Nanobody side chains at a kinase surface

The target is the bifunctional hydroxymethylpyrimidine kinase/phosphomethylpyrimidine kinase of Eubacteriales.

Target sequence, possibly a single domain: MVTPNLTEALILIGENLNNTNLNESNLVNIAKQVSNLGPSKVVITGIKIKDYIYNLSFDKNLDEAYFTSSPFNNISYSGTGDIFTSILTGMILNGHSLKNSVIKANNFISNVISYTSKFDTDRNDGVMFEMFLNELTN

Starting nanobody, numbered sequentially along the chain: EVQLVESGGGLVQPGGSLRLSCVGSGRSDRYEYMGWYRQAPGQEPEFLARIYPGDLTFYADSVKGRFTISRDLAKSTVYLQMDYLKPEDTAVYYCNAQERGQVPNAWGQGTQVTVSS

Predicted starting complex, target first:
């Protein structure tokens, strides 16, 4: 499984952002081309369209593509991309499908961001993050 | 629970146009996407179109250029504009939605579209 951002994915397949129209069909084709380089599971992260950030997952074995989204302002917290990737990897290793894994990982990150934003303070509190870890057991 | 209510189906002549609507319950931000399928008698359901937040859209090749999906974010409503309708477009049209954080899709009851002289 690989989890490149959009720029990294384009580099991997020999394309550049200026020549790419960001619609669903083109994005799915990018994920398929990345998957053709070897990995059966691809997640392209950080796809910004208007006020939203998308993650696109593609499972070559199922020929299945799935988008998850969050409002653009939700990615302003440092480290959420690394946490997303870690959750996703952990769920895949525990036998969950790619689609279910990205749904749960996206929901977890959204809940952590919503909870953290309520404190209006600069806290790197593992307690806030750890409060949501049990959501991953489903 | 998500509830989806379709409207706008009916009888139309070949070459005509029809606009379907689907209203989803609750706030618009509960949905990861909304979209449309159709099913003709004796056939498997066929995906037509879906729309994500930020107006990212996807269309089946069978309807590209003839059908347009759009949404009204304030009303949790998705539309399917169908132009240049053909007899083979005759089917029950279903609204479909994905609630954020939920695996199963929600489905409407369907609305009949008939394209006939």
């Amino acid at each position: 499984m690989v989890t490149p951002n959009l720029t990294e994915a384009l580099i991997l397949i020999g394309e550049n952002l200026n020549n790419t129209n960001l619609n669903e069909s083109n994005l799915v084709n990018i994920a398929k081309q990345v998957s053709n380089l070897g990995p059966s599971k691809v997640v392209i992260t950080g796809i910004k369209i208007k006020d939203y950030i998308y993650n696109l997952s593609f499972d070559k074995n199922l020929d299945e593509a799935y988008f998850t989204s969050s409002p653009f302002n939700n990615i302003s917290y440092s480290g959420t991309g690394d946490i997303f990737t870690s959750i996703l990897t952990g769920m895949i290793l525990n036998g969950h499908s790619l689609k279910n894994s990205v749904i749960k990982a996206n929901n977890f990150i959204s809940n952590v961001i919503s909870y953290t934003s309520k404190f209006d303070t600069d806290r790197n509190d593992g307690v806030m993050f750890e409060m949501f870890l049990n959501e991953l057991t489903n | 629970e998500v509830q989806l209510v379709e409207s706008g189906g009916g009888l139309v002549q070949p070459g005509g146009s029809l606009r379907l609507s689907c209203v989803g319950s609750g706030r618009s931000d509960r949905y990861e996407y909304m979209g449309w399928y159709r099913q003709a008698p004796g056939q498997e359901p066929e995906f037509l179109a879906r729309i994500y937040p930020g107006d990212l859209t996807f269309y089946a090749d069978s309807v590209k250029g003839r059908f347009t999906i759009s949404r009204d974010l304030a009303k949790s409503t998705v539309y399917l504009q169908m132009d240049y309708l053909k007899p083979e477009d005759t089917a029950v049209y279903y609204c479909n939605a994905q609630e954020r954080g939920q695996v199963p899709n929600a489905w409407g009851q369907g609305t009949q579209v008939t394209v006939s002289s």

All structures and binding effects here are predicted by computation, not measured in a laboratory.

1. Gly54Ala adds a methyl group in the binder's CDR2, where glycine grazes the target's Ile49, Lys50, Tyr52 and Tyr54. There is reason to expect binding that is neither stronger nor weaker. Alanine packs against Ile49 and Lys50, so it evidently fits, but the starting design remains the current lead.

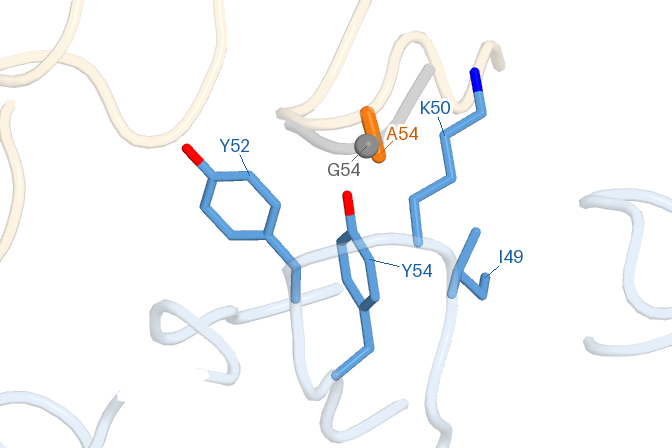
Gly54Ala beside target Ile49, Lys50, Tyr52 and Tyr54, with the old side chain gray, the new one orange and target residues blue. These views use one predicted model apiece and draw its polar contacts as dashes; a bond that most other predictions lack is treated as absent in the text.

2. Gly54Asn puts a larger, polar side chain against the same target residues. This swap is expected to weaken binding. No reliable pose emerges; a site that accepts a methyl group may be too cramped for an amide.

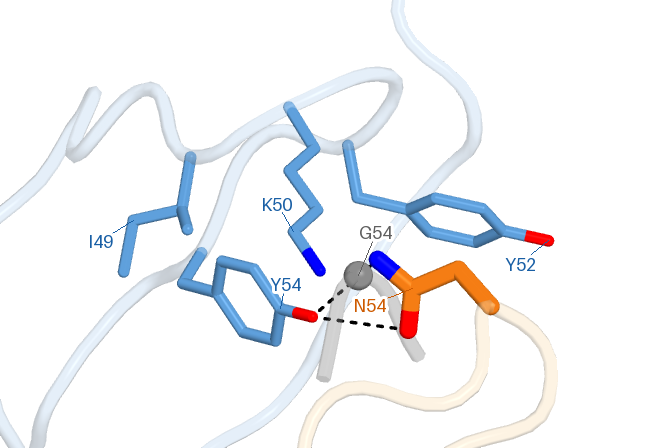
Gly54Asn with target Ile49, Lys50, Tyr52 and Tyr54.

3. Arg50Asp reverses the charge of a CDR2 residue that forms a salt bridge with Glu24, on a target helix. As modeled, it appears to impair binding. The variant cannot be placed with confidence, plausibly because aspartate turns attraction to Glu24 into repulsion.

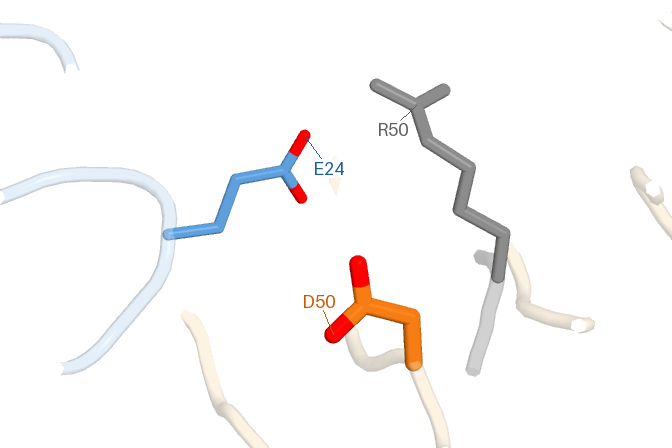
Arg50Asp with target Glu24.

4. Thr57Ile replaces a CDR2 threonine that only brushes the target's Glu24. The predicted consequence is preserved binding. Isoleucine makes no lasting contact, suggesting that its extra hydrophobic surface goes unused. The current lead stands.

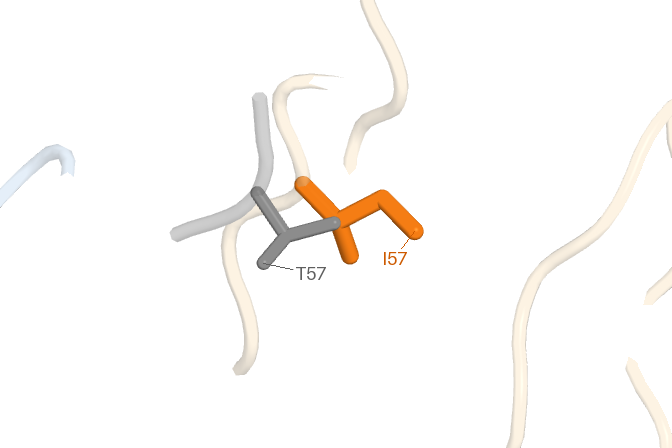
Thr57Ile, with no target residue near enough to draw.

5. Glu32Gln/Arg100Ser alters residues in CDR1 and CDR3 that both hydrogen-bond to the target's Ser69, including its backbone. Glu32 also packs against Thr68 and Ser69. There is reason to expect weaker binding. The pose becomes uncertain, perhaps because bonding to this strand is disturbed, though neither swap can be blamed individually.

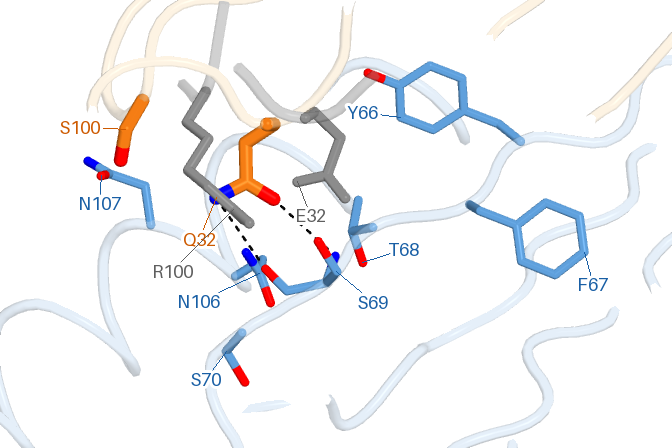
Glu32Gln/Arg100Ser near target Thr68, Ser69 and Asn107.

6. Glu32Ile changes only the glutamate of that Ser69-binding pair. It is expected to weaken binding, and no dependable pose is found. Isoleucine's side chain cannot form hydrogen bonds, so the result suggests that hydrophobic packing cannot stand in for them here.

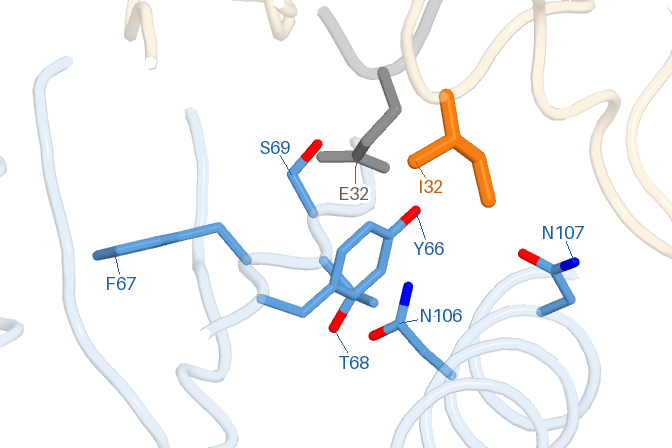
Glu32Ile near target Phe67, Thr68 and Ser69.

7. Tyr33Arg/Tyr52Ile replaces a CDR1 tyrosine grazing the target's Tyr66 and a CDR2 tyrosine lying against its Tyr54 and Phe67. In the model, binding appears essentially unaffected, although the pose shifts. Arg33 packs against Tyr66 and hydrogen-bonds to it and to the Phe67 backbone, while Ile52 retains only Tyr54. The binder's Phe58 reaches Phe67, but its Glu32 loses the Thr68 contact and the bonds to Ser69. Gains and losses may cancel, and neither swap is kept.

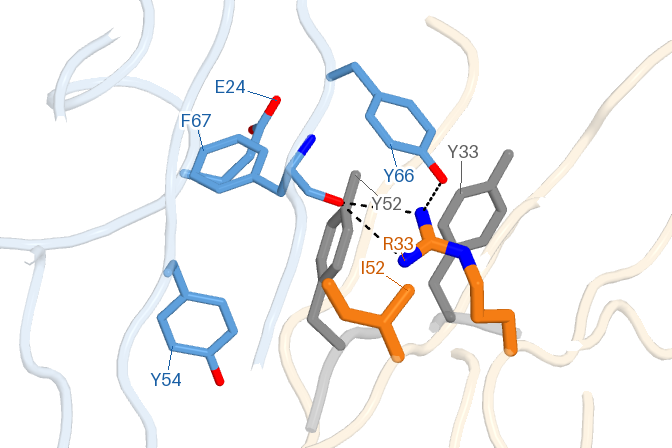
Tyr33Arg/Tyr52Ile with target Glu24, Tyr54, Tyr66 and Phe67.

8. Gln102Ile changes a CDR3 residue in faint contact with Ile103, on a target helix. The predicted consequence is preserved binding. Isoleucine comes into equally faint contact, probably too distant for useful hydrophobic packing. The current lead is unchanged.

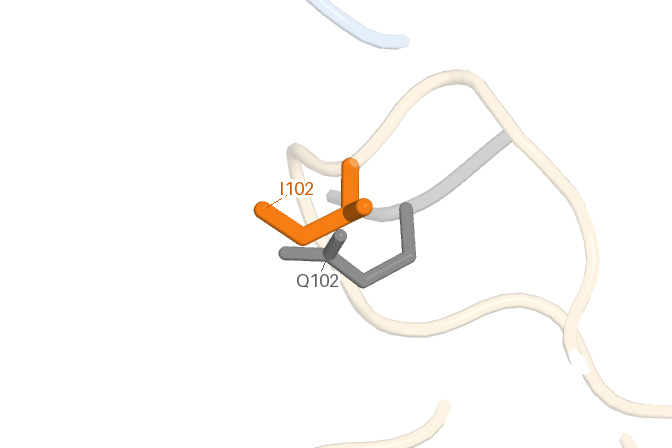
Gln102Ile, with no target residue within drawing range.

9. Tyr52Lys replaces the binder ring that rests on the target's Tyr54 and Phe67. There is reason to expect weaker binding. No convincing pose results. Since isoleucine was tolerated alongside Tyr33Arg, the likely difficulty is placing a charge against a patch that prefers hydrophobic partners.

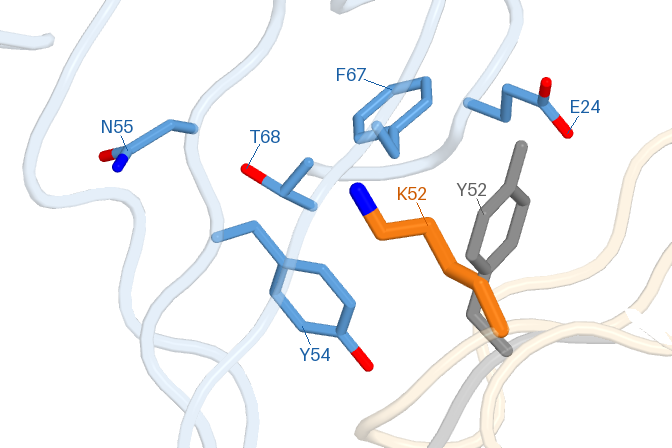
Tyr52Lys, laid onto the earlier pose, near target Tyr54 and Phe67.

10. Gly54Ser/Leu56Arg changes the CDR2 glycine near the target's Ile49 and a leucine nestled against its Asn23, Glu24, Ile49, Tyr54 and Phe67. The pair is expected to weaken binding, and the pose is unresolved. Arginine may suit leucine's largely hydrophobic niche poorly, but serine could also contribute, given the result with asparagine.

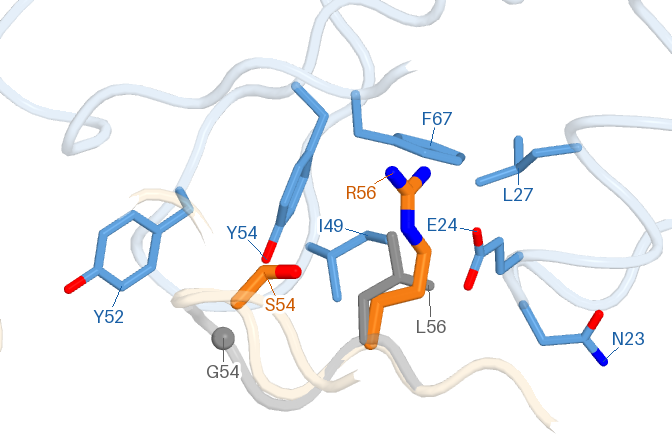
Gly54Ser/Leu56Arg, laid onto the earlier pose, near target Glu24, Ile49, Tyr54 and Phe67.

11. Phe58His/Gln98Trp alters the binder's Phe58, which leans on the target's Glu24, and CDR3's Gln98, which leans on its Tyr66. As modeled, the pair appears to impair binding. No trustworthy pose is available. Tryptophan's bulk or histidine's polarity could be responsible, and this variant cannot distinguish them.

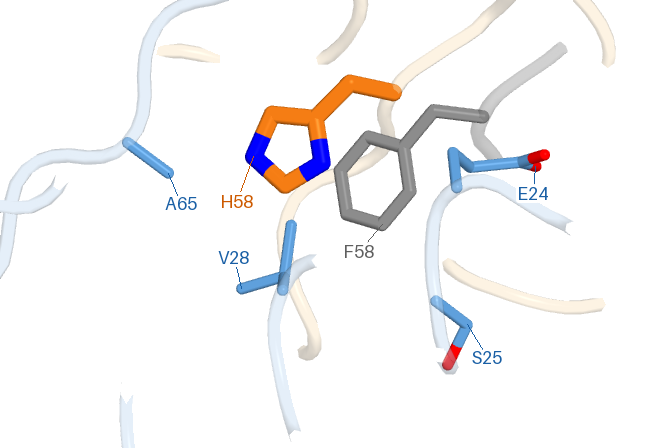
Phe58His, one of the two swaps, with target Glu24, Ser25, Val28 and Ala65.

12. Pro53Met/Asn105Glu replaces a CDR2 proline, which packs against the target's Tyr52 and bonds through its backbone to Tyr54, and a CDR3 asparagine with no stable contact. The predicted consequence is strengthened binding, and this variant becomes the current lead. Met53 keeps proline's contacts and Glu105 adds no steady one. The binder even loses packing from Glu32 to Ser69 and from its Tyr52 to Tyr54, along with Asp55's salt bridge to target Lys50. The contacts do not explain the gain.

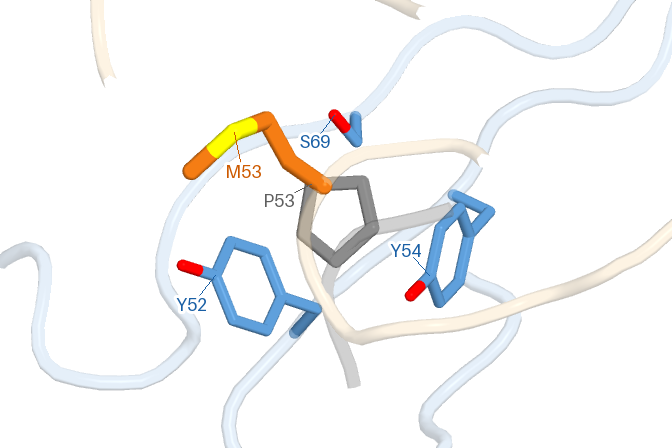
Pro53Met, one of the two swaps, with target Tyr52, Tyr54 and Ser69.

13. Arg50Phe/Arg100Lys replaces the binder's Arg50, which has no steady contact in the current lead, and Arg100, which still bonds to the target's Ser69. There is reason to expect much weaker binding. No credible pose is obtained. Phenylalanine may fit poorly near the acidic Glu24, or lysine may disturb the Ser69 region; the effects cannot be separated.

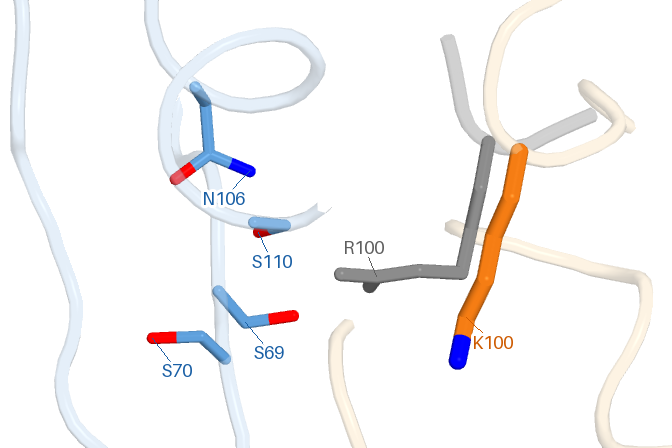
Arg100Lys, one of the two swaps, laid onto the earlier pose near target Ser69, Ser70, Asn106 and Ser110.

14. Thr57Arg/Arg100Gly changes the threonine brushing the target's Glu24 and removes the arginine side chain at Ser69. It is expected to leave binding about as is, and is not retained. Arg57 bonds through its backbone to Glu24, while Gly100 merely skims Asn107. Elsewhere, the binder's Arg50 meets Tyr66, Glu105 forms a salt bridge with Lys99, and Gln98 trades a hydrogen bond to Tyr66 for packing on Ile103. Arg100 thus seems dispensable, at least with these compensating contacts.

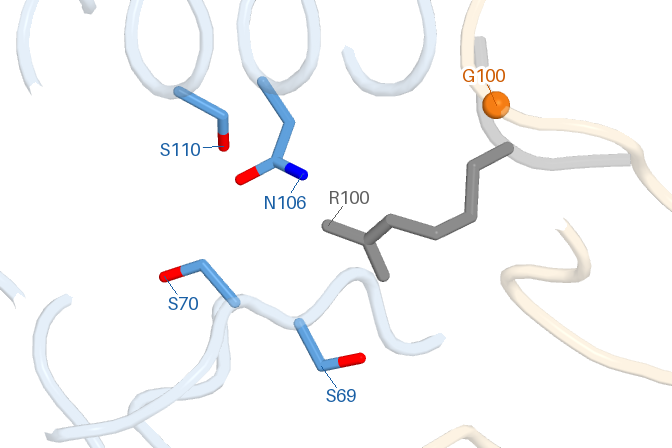
Arg100Gly, one of the two swaps, with target Ser69, Ser70, Asn106 and Ser110.

15. Gln102Glu gives a negative charge to the CDR3 residue skimming the target's Ile103. As modeled, it appears to enhance binding greatly, and it joins the current lead. Glu102 only grazes Ile103 and Lys104. However, the binder's Tyr33 gains a hydrogen bond to Lys99, Arg50 packs against Tyr66 and Leu56 against Ile49, while Gln98 loses its bond to Tyr66. Because isoleucine changed little here, attraction to the helix bearing Lys99 and Lys104 is a plausible cause, even without a salt bridge.

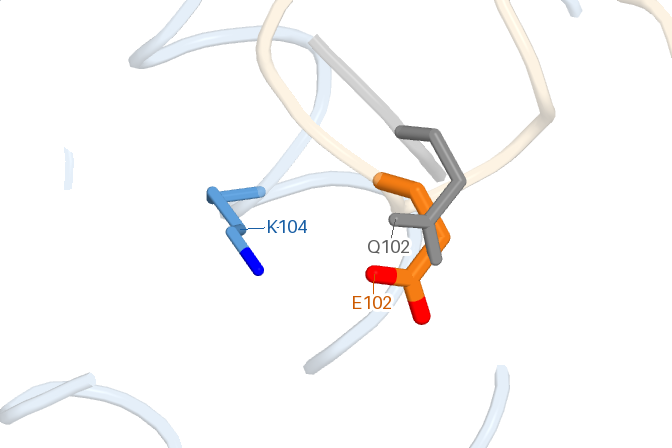
Gln102Glu with target Lys104.

16. Gly54Ala/Phe58Pro changes the glycine now grazing the target's Tyr52 and Tyr54 and the phenylalanine resting on its Glu24. The predicted consequence is strengthened binding, and both swaps are kept. Ala54 packs against Ile49, Tyr52 and Tyr54, taking over Met53's backbone bond to Tyr54, and Pro58 maintains the Glu24 contact. The binder regains Glu32's packing on Ser69 and Asp55's salt bridge to Lys50, but loses Gly101's backbone bond to Lys104. Alanine alone made little difference in the starting design, so the gain may depend on proline or on the intervening swaps.

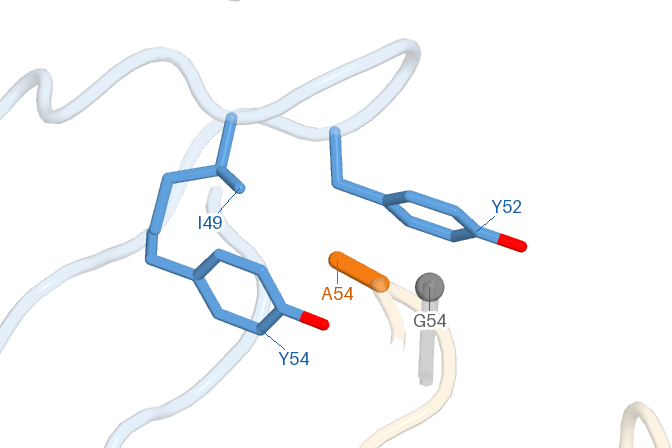
Gly54Ala, one of the two swaps, with target Ile49, Tyr52 and Tyr54.

The best design overall carries Pro53Met, Gly54Ala, Phe58Pro, Gln102Glu and Asn105Glu. Its interface is modeled with confidence, and its predicted binding is far stronger than that of the starting nanobody.

Final sequence: EVQLVESGGGLVQPGGSLRLSCVGSGRSDRYEYMGWYRQAPGQEPEFLARIYMADLTPYADSVKGRFTISRDLAKSTVYLQMDYLKPEDTAVYYCNAQERGEVPEAWGQGTQVTVSS

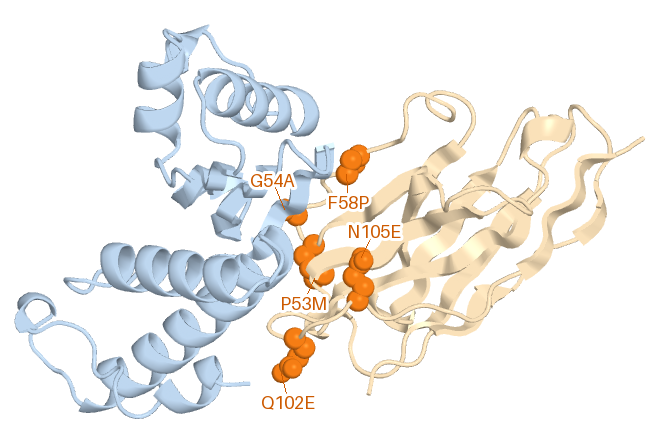
The final complex, with the target pale blue, the binder pale orange and changed side chains as orange spheres.

The predictions favor a binder that covers the target's strand residues Ile49, Tyr52, Tyr54 and Phe67 with mostly hydrophobic CDR2 side chains: tyrosine at 52, methionine at 53, a small alanine at 54 and leucine at 56. Around this patch, the binder's Asp55 pairs with Lys50, Pro58 rests on Glu24, Arg50 lies against Tyr66, and Glu32 hydrogen-bonds to Ser69.

Along the target helix bearing Lys99, Ile103 and Lys104, they favor negative charge, most clearly glutamate at binder position 102. The binder's Tyr33 and Gln98 supply hydrogen bonds to Lys99, Glu105 packs against it, and Val103 covers Asn100 and Ile103.

The predictions argue against isoleucine at binder position 32, aspartate at 50, lysine at 52 and asparagine at 54. Arginine at 56, phenylalanine at 50 and tryptophan at 98 are also suspect, though each was tried only with a second swap. Added hydrophobicity at the peripheral positions 57 and 102 brings no predicted benefit.